Client: Here is my target, an HSP90 family molecular chaperone from Pseudomonadota, possibly a single domain: MAKPVLEVNPRHALVEKLSALGGGDEAVRADATHLLFDEARIADGELPVDPRAFSARLMRLMERGIG

And here is the starting nanobody: QVQLVESGGGLVQAGGSLRLSCAASGNLSRMNAVGWYRQTPGSQRELVATIGIIAGITAGNTNYVDSVKGRFTISGDNAKNTVYLQMSSLKPEDTAVYYCNLLKIDIDEGDASMYWGQGTQVTVSS

Structure prediction before any mutation:
Amino acid sequence: MAKPVLEVNPRHALVEKLSALGGGDEAVRADATHLLFDEARIADGELPVDPRAFSARLMRLMERGIG
Amino acid sequence: QVQLVESGGGLVQAGGSLRLSCAASGNLSRMNAVGWYRQTPGSQRELVATIGIIAGITAGNTNYVDSVKGRFTISGDNAKNTVYLQMSSLKPEDTAVYYCNLLKIDIDEGDASMYWGQGTQVTVSS
């Protein structure tokens, strides 16, 4: 899974994009960061470390990203 | 890109049931999230339920707003790329246009996009 290092980290760019969709405040950025952390586990066929928190973060991001 | 088509809306008496469908097509990513929203005239869209999706449509945790817990169920069918909202014990207050939204998360490209369907009307008569 290791890739050559790029000038722009796609995971950082994705956090910024998700944050912008949710209005850009610090709480939204934190939610986006945790969702990306959990994404790696879900991609490996695992559950999030805290499934209830994962669901709540997703719902908050979706709720703010009306647009 | 991604297209969403809602169906299953209609007129139903209070206490009745409906199942809404949201069929997704196009370039889905490995990670998506789907939400059902509803809107009445003069109000902002309100999130109703969400489901997280891996490698297709389903397999994530679900979540609901308090006003629909115990009455609505969100689910998915990966084989059909379709997400459902099963609505039971319907009330006149549930009358609204229901919209499906998909958040496409493309980690390899570092991008996220939202897609909306055109909506399906649900009318609950007293």

What does the site look like?

Consultant: It is mostly helical. Target Leu14, Leu18, Leu58, Met59 and Met62 offer a nonpolar surface, alongside charged Lys17 and Glu39. The binder meets it with all three CDR loops and part of its framework. Numbering runs sequentially along each chain, not by an antibody scheme. All structures and outcomes here are computed predictions, not measurements.

Client: Call the best design so far the template. How does the opening round, Gly52→Leu/Ala55→Asn, compare with it?

Consultant: It ranks better and becomes the template. In CDR2, Gly52 only grazes target Leu58, whereas leucine rests against target Phe54. Binder Asn55 just reaches target Ala43, and binder Arg30 gains a salt bridge to target Glu39. Covering an aromatic ring with a nonpolar side chain plausibly helps, though neither edit is isolated.

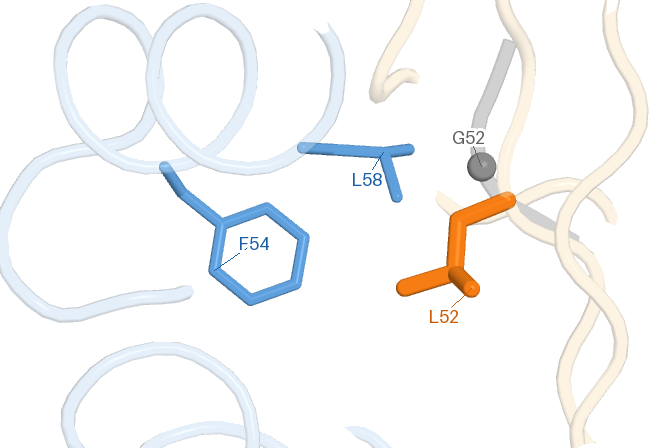
Gly52→Leu near target Phe54 and Leu58, with the old side chain gray, the new one orange and target residues blue. The close-ups each come from a single predicted structure, whose polar contacts are dashed; a bond that most other predictions lack is treated as absent in the text.

Client: What about Arg30→Gln/Gly35→Ala/Ile107→Asn?

Consultant: That ranks far worse, so the template stays. No reliable pose emerges. In the template, Arg30 of CDR1 pairs with target Glu39, and Ile107 of CDR3 lies against target Arg11, Leu14 and Glu39. Losing both a charge and a nonpolar contact may explain the drop.

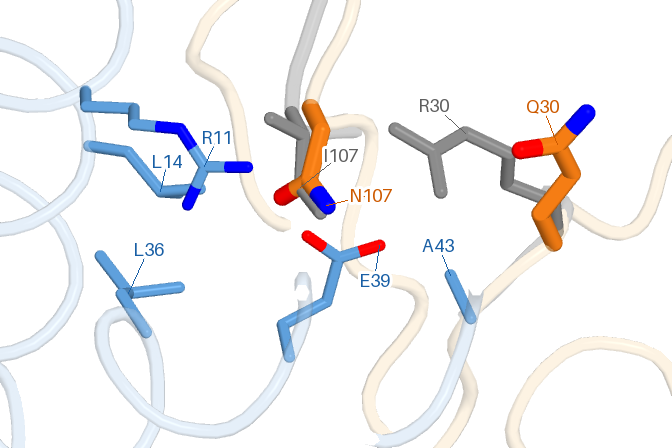
Ile107→Asn and Arg30→Gln, with target Arg11, Leu14 and Glu39.

Client: And Ala33→Gly/Leu52→Glu/Asp106→Ile?

Consultant: The set is predicted to be very harmful, and the binder's placement is uncertain. Glycine removes the methyl group touching target Met62, while glutamate puts a charge where leucine covers target Phe54. I suspect that charge, but the edits cannot be separated.

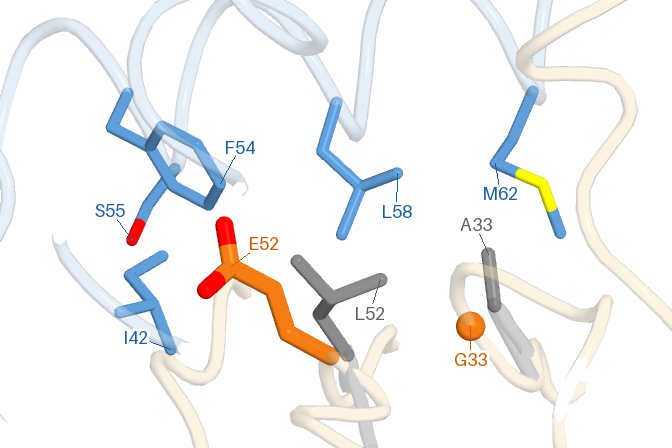
Leu52→Glu and Ala33→Gly, with target Phe54, Leu58 and Met62.

Client: How does Leu103→Pro/Ile107→Met/Asp108→Asn/Asp111→Arg fare?

Consultant: It ranks much worse, without a dependable pose. Binder Leu103 normally contacts target Leu18 and Met62, and proline could distort that stretch of CDR3. Binder Asp111 forms a salt bridge with target Lys17, which arginine would be expected to repel.

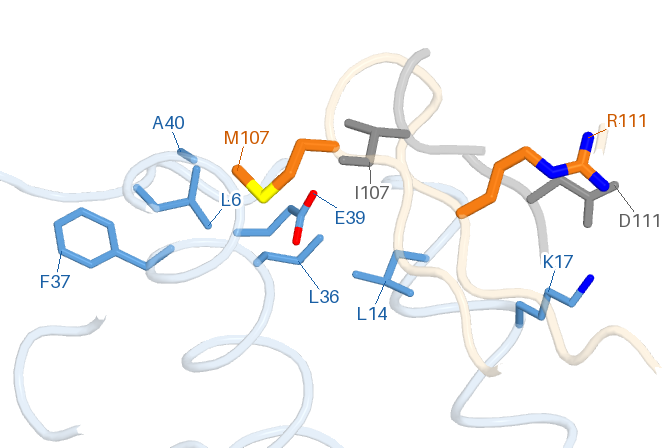
Ile107→Met and Asp111→Arg, with target Leu14, Lys17 and Glu39.

Client: What happens with Ala33→Gly/Ile105→Val/Gly110→Leu?

Consultant: This also ranks far worse, and its contacts cannot be trusted. Two edits trim side chains that touch target Met62 and Leu14. Binder Gly110 skims target Pro10, Ala13, Leu14 and Lys17, where leucine may lack room.

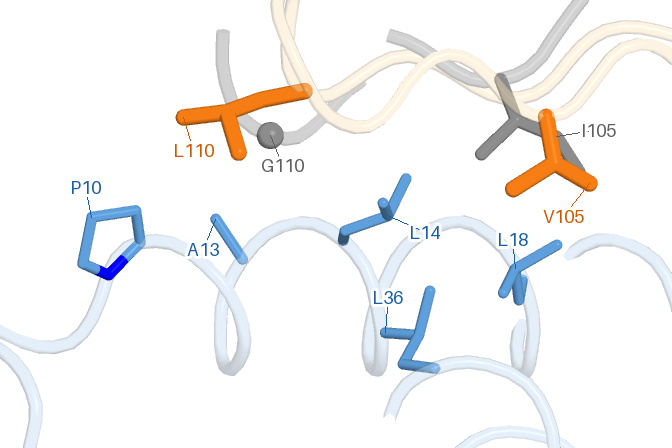
Ile105→Val and Gly110→Leu, with target Pro10, Ala13 and Leu14.

Client: And Ala33→Gly/Ile54→Leu/Leu103→Tyr/Glu109→Ser?

Consultant: Together they are predicted to be harmless, ranking about level, and the template is kept. The pose is different, however. Binder residue 103 leaves target Leu18 and Met62 to hydrogen-bond with the backbone of target Ala40 and Arg41. Binder residue 54 moves from target Ile42 and Ala43 to Val15, Leu18 and Thr33. This says little about what the original pose tolerates.

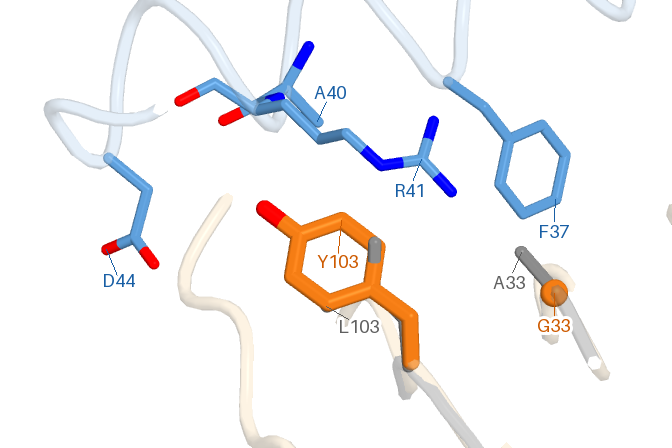
Leu103→Tyr and Ala33→Gly, with target Phe37, Ala40 and Arg41.

Client: What does Ala33→Gln/Asp111→Thr do?

Consultant: The pair ranks far worse, with no convincing placement. Glutamine may crowd the spot where binder Ala33 meets target Met62, and neutral threonine cannot keep the salt bridge to target Lys17. Either could be responsible.

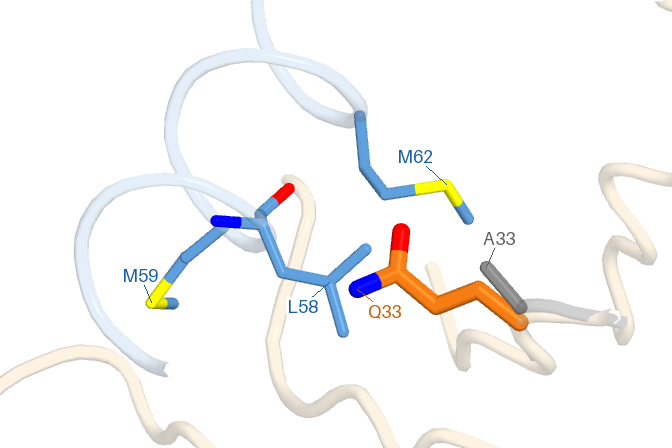
Ala33→Gln, with target Leu58, Met59 and Met62.

Client: What about Ile105→Thr?

Consultant: It is predicted to be helpful and is carried forward. Isoleucine at this CDR3 position leans on target Leu14; threonine instead contacts target Glu39 and hydrogen-bonds to it. Binder Ile107 also gains target Leu36 and Ala40, although binder Arg30 loses its salt bridge. Threonine keeps a branched shape while offering the carboxylate a hydroxyl, which probably explains the gain from this single edit.

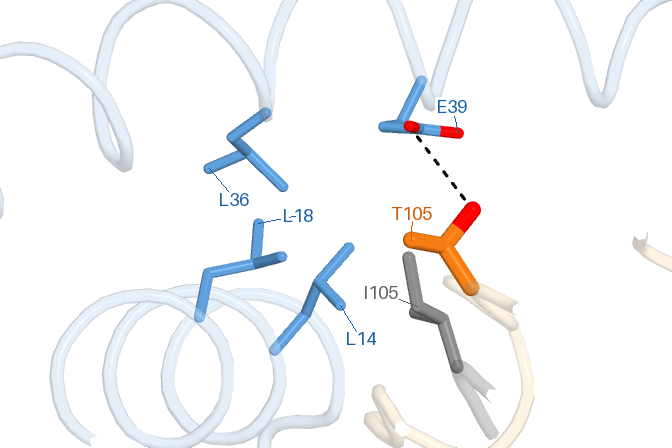
Ile105→Thr, with target Leu14, Leu36 and Glu39.

Client: How about Asn101→Glu/Thr105→Tyr/Met114→Thr?

Consultant: That round ranks much worse and leaves the pose unresolved. Tyrosine is probably too long to reproduce threonine's bond to target Glu39. Shortening binder Met114 could forfeit contact with target Leu21, Met62 and Gly65, while binder Glu101 would bring a charge near that same methionine.

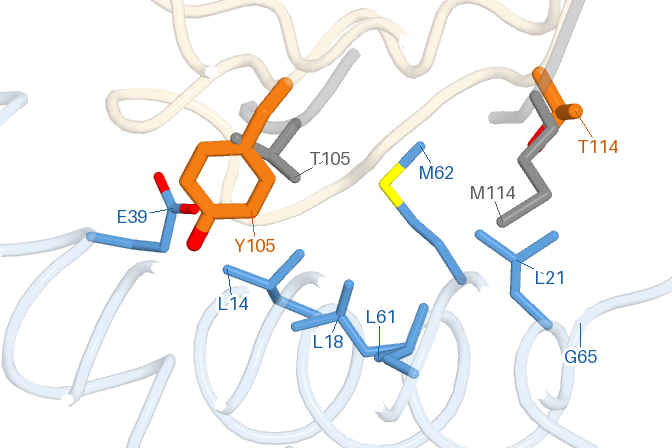
Thr105→Tyr and Met114→Thr, with target Leu21, Glu39 and Met62.

Client: And Leu52→Val/Asn55→Thr/Ile57→Asn?

Consultant: This ranks better, and all three CDR2 edits enter the template. Although smaller than leucine, valine keeps target Phe54 and adds Ser55 and Leu58, suggesting a snugger fit against that helix. Binder Asn57 makes a new contact with target Leu47, while binder Thr55 has no steady partner. No one edit can take the credit.

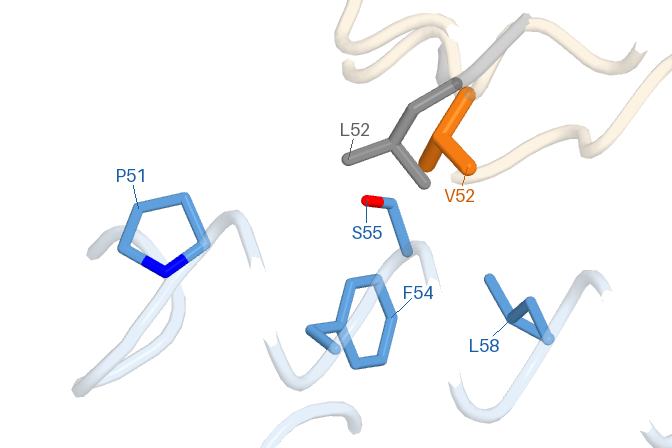
Leu52→Val, with target Phe54, Ser55 and Leu58.

Client: What comes of Arg30→Lys/Asn32→Ser/Thr50→Leu/Thr58→Ile?

Consultant: The combination is predicted to be helpful and becomes the template. Binder Asn32 has no stable contact, but serine hydrogen-bonds to target Glu39 and touches target Leu58. Binder Leu50 keeps target Met59 and gives up Met62, which the binder's framework Leu47 picks up. Binder Lys30 and Ile58 have no steady partners. Another hydroxyl at Glu39 is an appealing explanation, but it is not isolated.

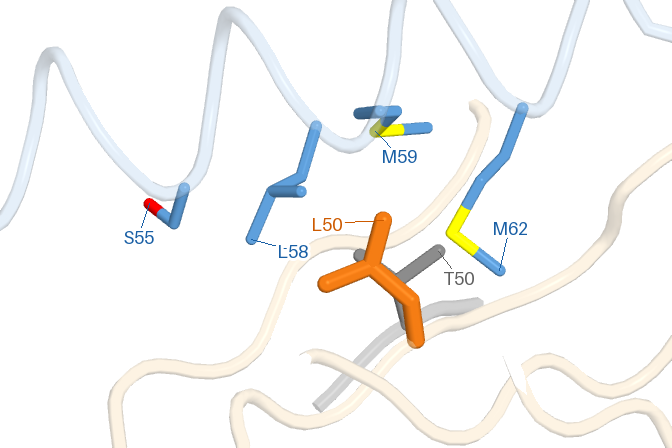
Thr50→Leu, with target Met59 and Met62.

Client: What about Val52→Lys?

Consultant: On its own, it is predicted to be very harmful, and it is dropped. No credible pose remains. Valine sits against target Phe54, Ser55 and Leu58, so lysine would presumably force a long, charged side chain into a largely nonpolar patch. That fits the suspicion about glutamate here.

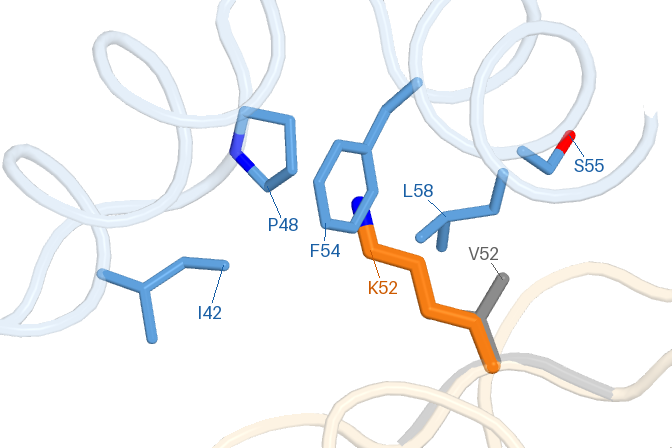
Val52→Lys, with target Phe54, Ser55 and Leu58.

Client: And Thr105→Phe/Glu109→Thr/Asp111→Glu/Ala112→Arg?

Consultant: It ranks far worse, with too uncertain a structure to read new contacts. Phenylalanine has no hydroxyl for target Glu39. Binder Ala112 lies against target Lys17 and Leu18, where arginine would add bulk and a like charge. Binder Glu111 keeps its negative charge but changes its reach.

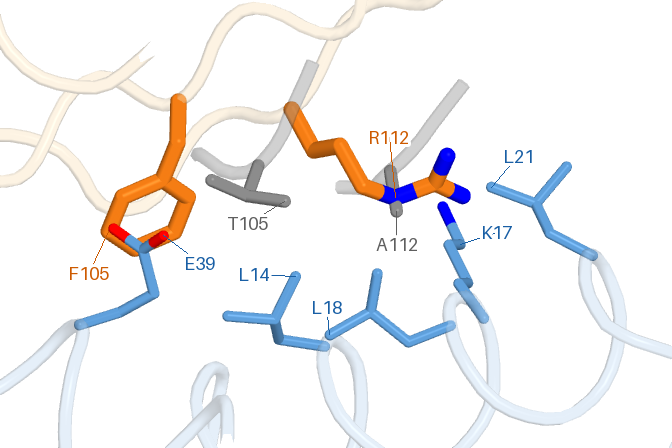
Ala112→Arg and Thr105→Phe, with target Lys17, Leu18 and Glu39.

Client: How does Ile54→Pro/Thr105→Ile/Ile107→Pro turn out?

Consultant: The result ranks much worse and has no trustworthy pose. In the template, binder Ile54 touches target Ile42, Leu47 and Pro48, while binder Ile107 spans target Arg11, Leu14, Leu36, Glu39 and Ala40. Prolines could reshape both loops, and restoring Ile105 removes a hydrogen-bonding group.

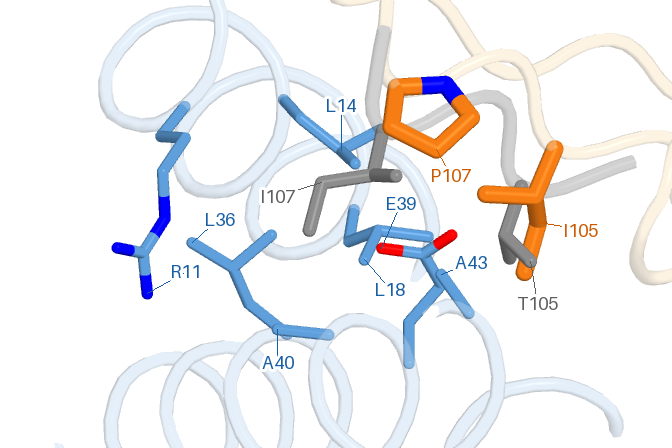
Ile107→Pro and Thr105→Ile, with target Leu14, Leu36 and Glu39.

Client: What of Ile107→Asp/Asp108→Gly/Gly110→Arg/Ser113→Gly?

Consultant: These are predicted to be strongly harmful together. The pose shifts, and binder Asp107 merely brushes target Glu39 in place of isoleucine's broad contact. The salt bridge to target Lys17 disappears, as do binder Ala112's contacts. An acid probably suits neither the nearby leucines nor the glutamate.

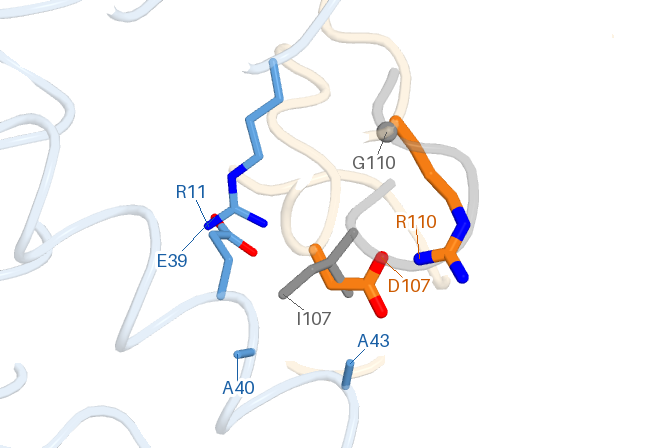
Ile107→Asp and Gly110→Arg, with target Arg11, Glu39 and Ala40.

Client: And Thr55→Met/Asp106→Met/Asp111→Trp/Ala112→Trp?

Consultant: That ranks far worse. Binder Trp111 spreads over target Leu14, Lys17, Leu18, Leu21 and Ile66, and binder Trp112 and Met106 both hydrogen-bond to target Glu39. Yet the Lys17 salt bridge is gone, binder Ile107 loses target Leu14 and Leu36, and binder Ile54 loses target Leu47. The added bulk seems to displace more useful contacts.

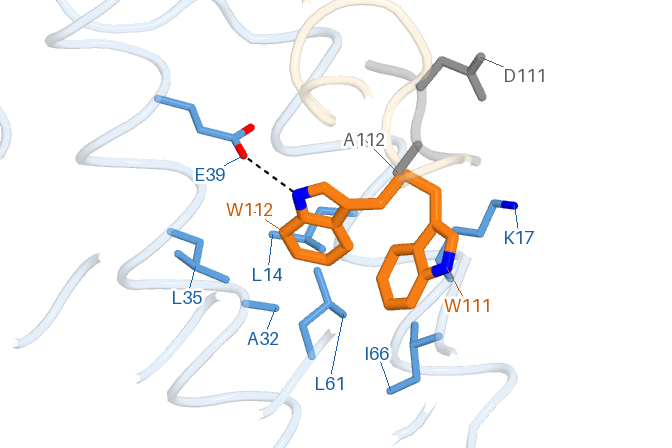
Ala112→Trp and Asp111→Trp, with target Lys17, Leu35 and Glu39.

Client: What about Ser32→Tyr/Thr105→Ile/Ile107→Trp/Ala112→Val?

Consultant: It is predicted to be very harmful, so the template stands. Binder Trp107 lies broadly across target Leu14, Leu35, Leu36, Glu39 and Ile42, and binder Val112 keeps alanine's partners. However, binder positions 32 and 105 both lose their hydrogen bonds to target Glu39. Surrounding that carboxylate with nonpolar groups may be costly.

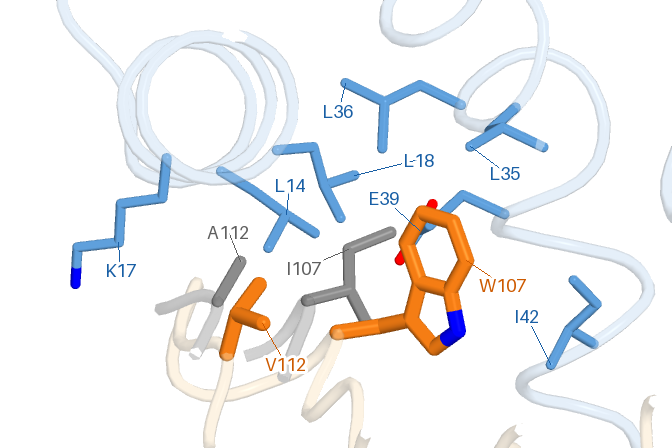
Ile107→Trp and Ala112→Val, with target Leu14, Lys17, Leu36 and Glu39.

Client: Which design is best overall?

Consultant: The template from round eleven, which ranks far better than the start and has a confidently predicted interface: QVQLVESGGGLVQAGGSLRLSCAASGNLSKMSAVGWYRQTPGSQRELVALIVIITGNIAGNTNYVDSVKGRFTISGDNAKNTVYLQMSSLKPEDTAVYYCNLLKTDIDEGDASMYWGQGTQVTVSS

Relative to the start, it carries Arg30→Lys/Asn32→Ser/Thr50→Leu/Gly52→Val/Ala55→Thr/Ile57→Asn/Thr58→Ile/Ile105→Thr.

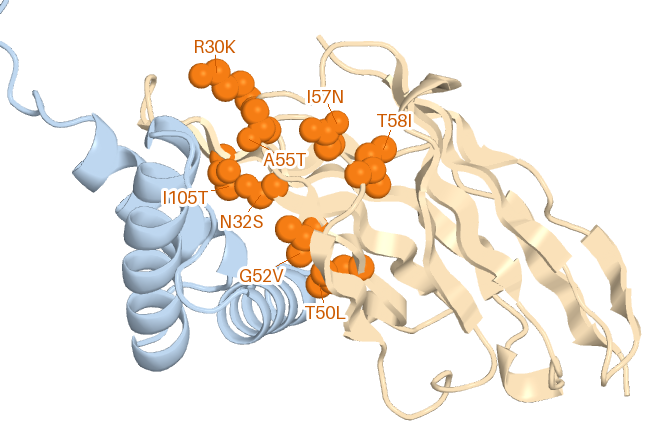
The whole final complex, with the target pale blue, the binder pale orange and side chains that differ from the start as orange spheres.

Client: So what does this target want from a binder?

Consultant: The predictions favor modestly sized nonpolar side chains over the target's hydrophobic surface. Binder Val52 covers target Phe54 and Leu58, and binder Ile54 covers target Ile42, Leu47 and Pro48. Binder Ala33, Tyr37, Leu47, Leu50, Leu103 and Met114 surround target Met59 and Met62, while binder Ile107 reaches target Leu14 and Leu36.

They also favor partners for the target's charges: small hydroxyl side chains at binder 32 and 105 for Glu39, and aspartate at binder 111 for Lys17, with a small neighbor at 112.

They disfavor lysine at binder 52, and probably any charge there. Designs with polar residues at 107, aromatics at 105, prolines at contacting loop positions or no acid at 111 all rank far worse, though always with other edits present. The firmest lessons come from the single edits: prefer threonine to isoleucine at 105, and valine to lysine at 52.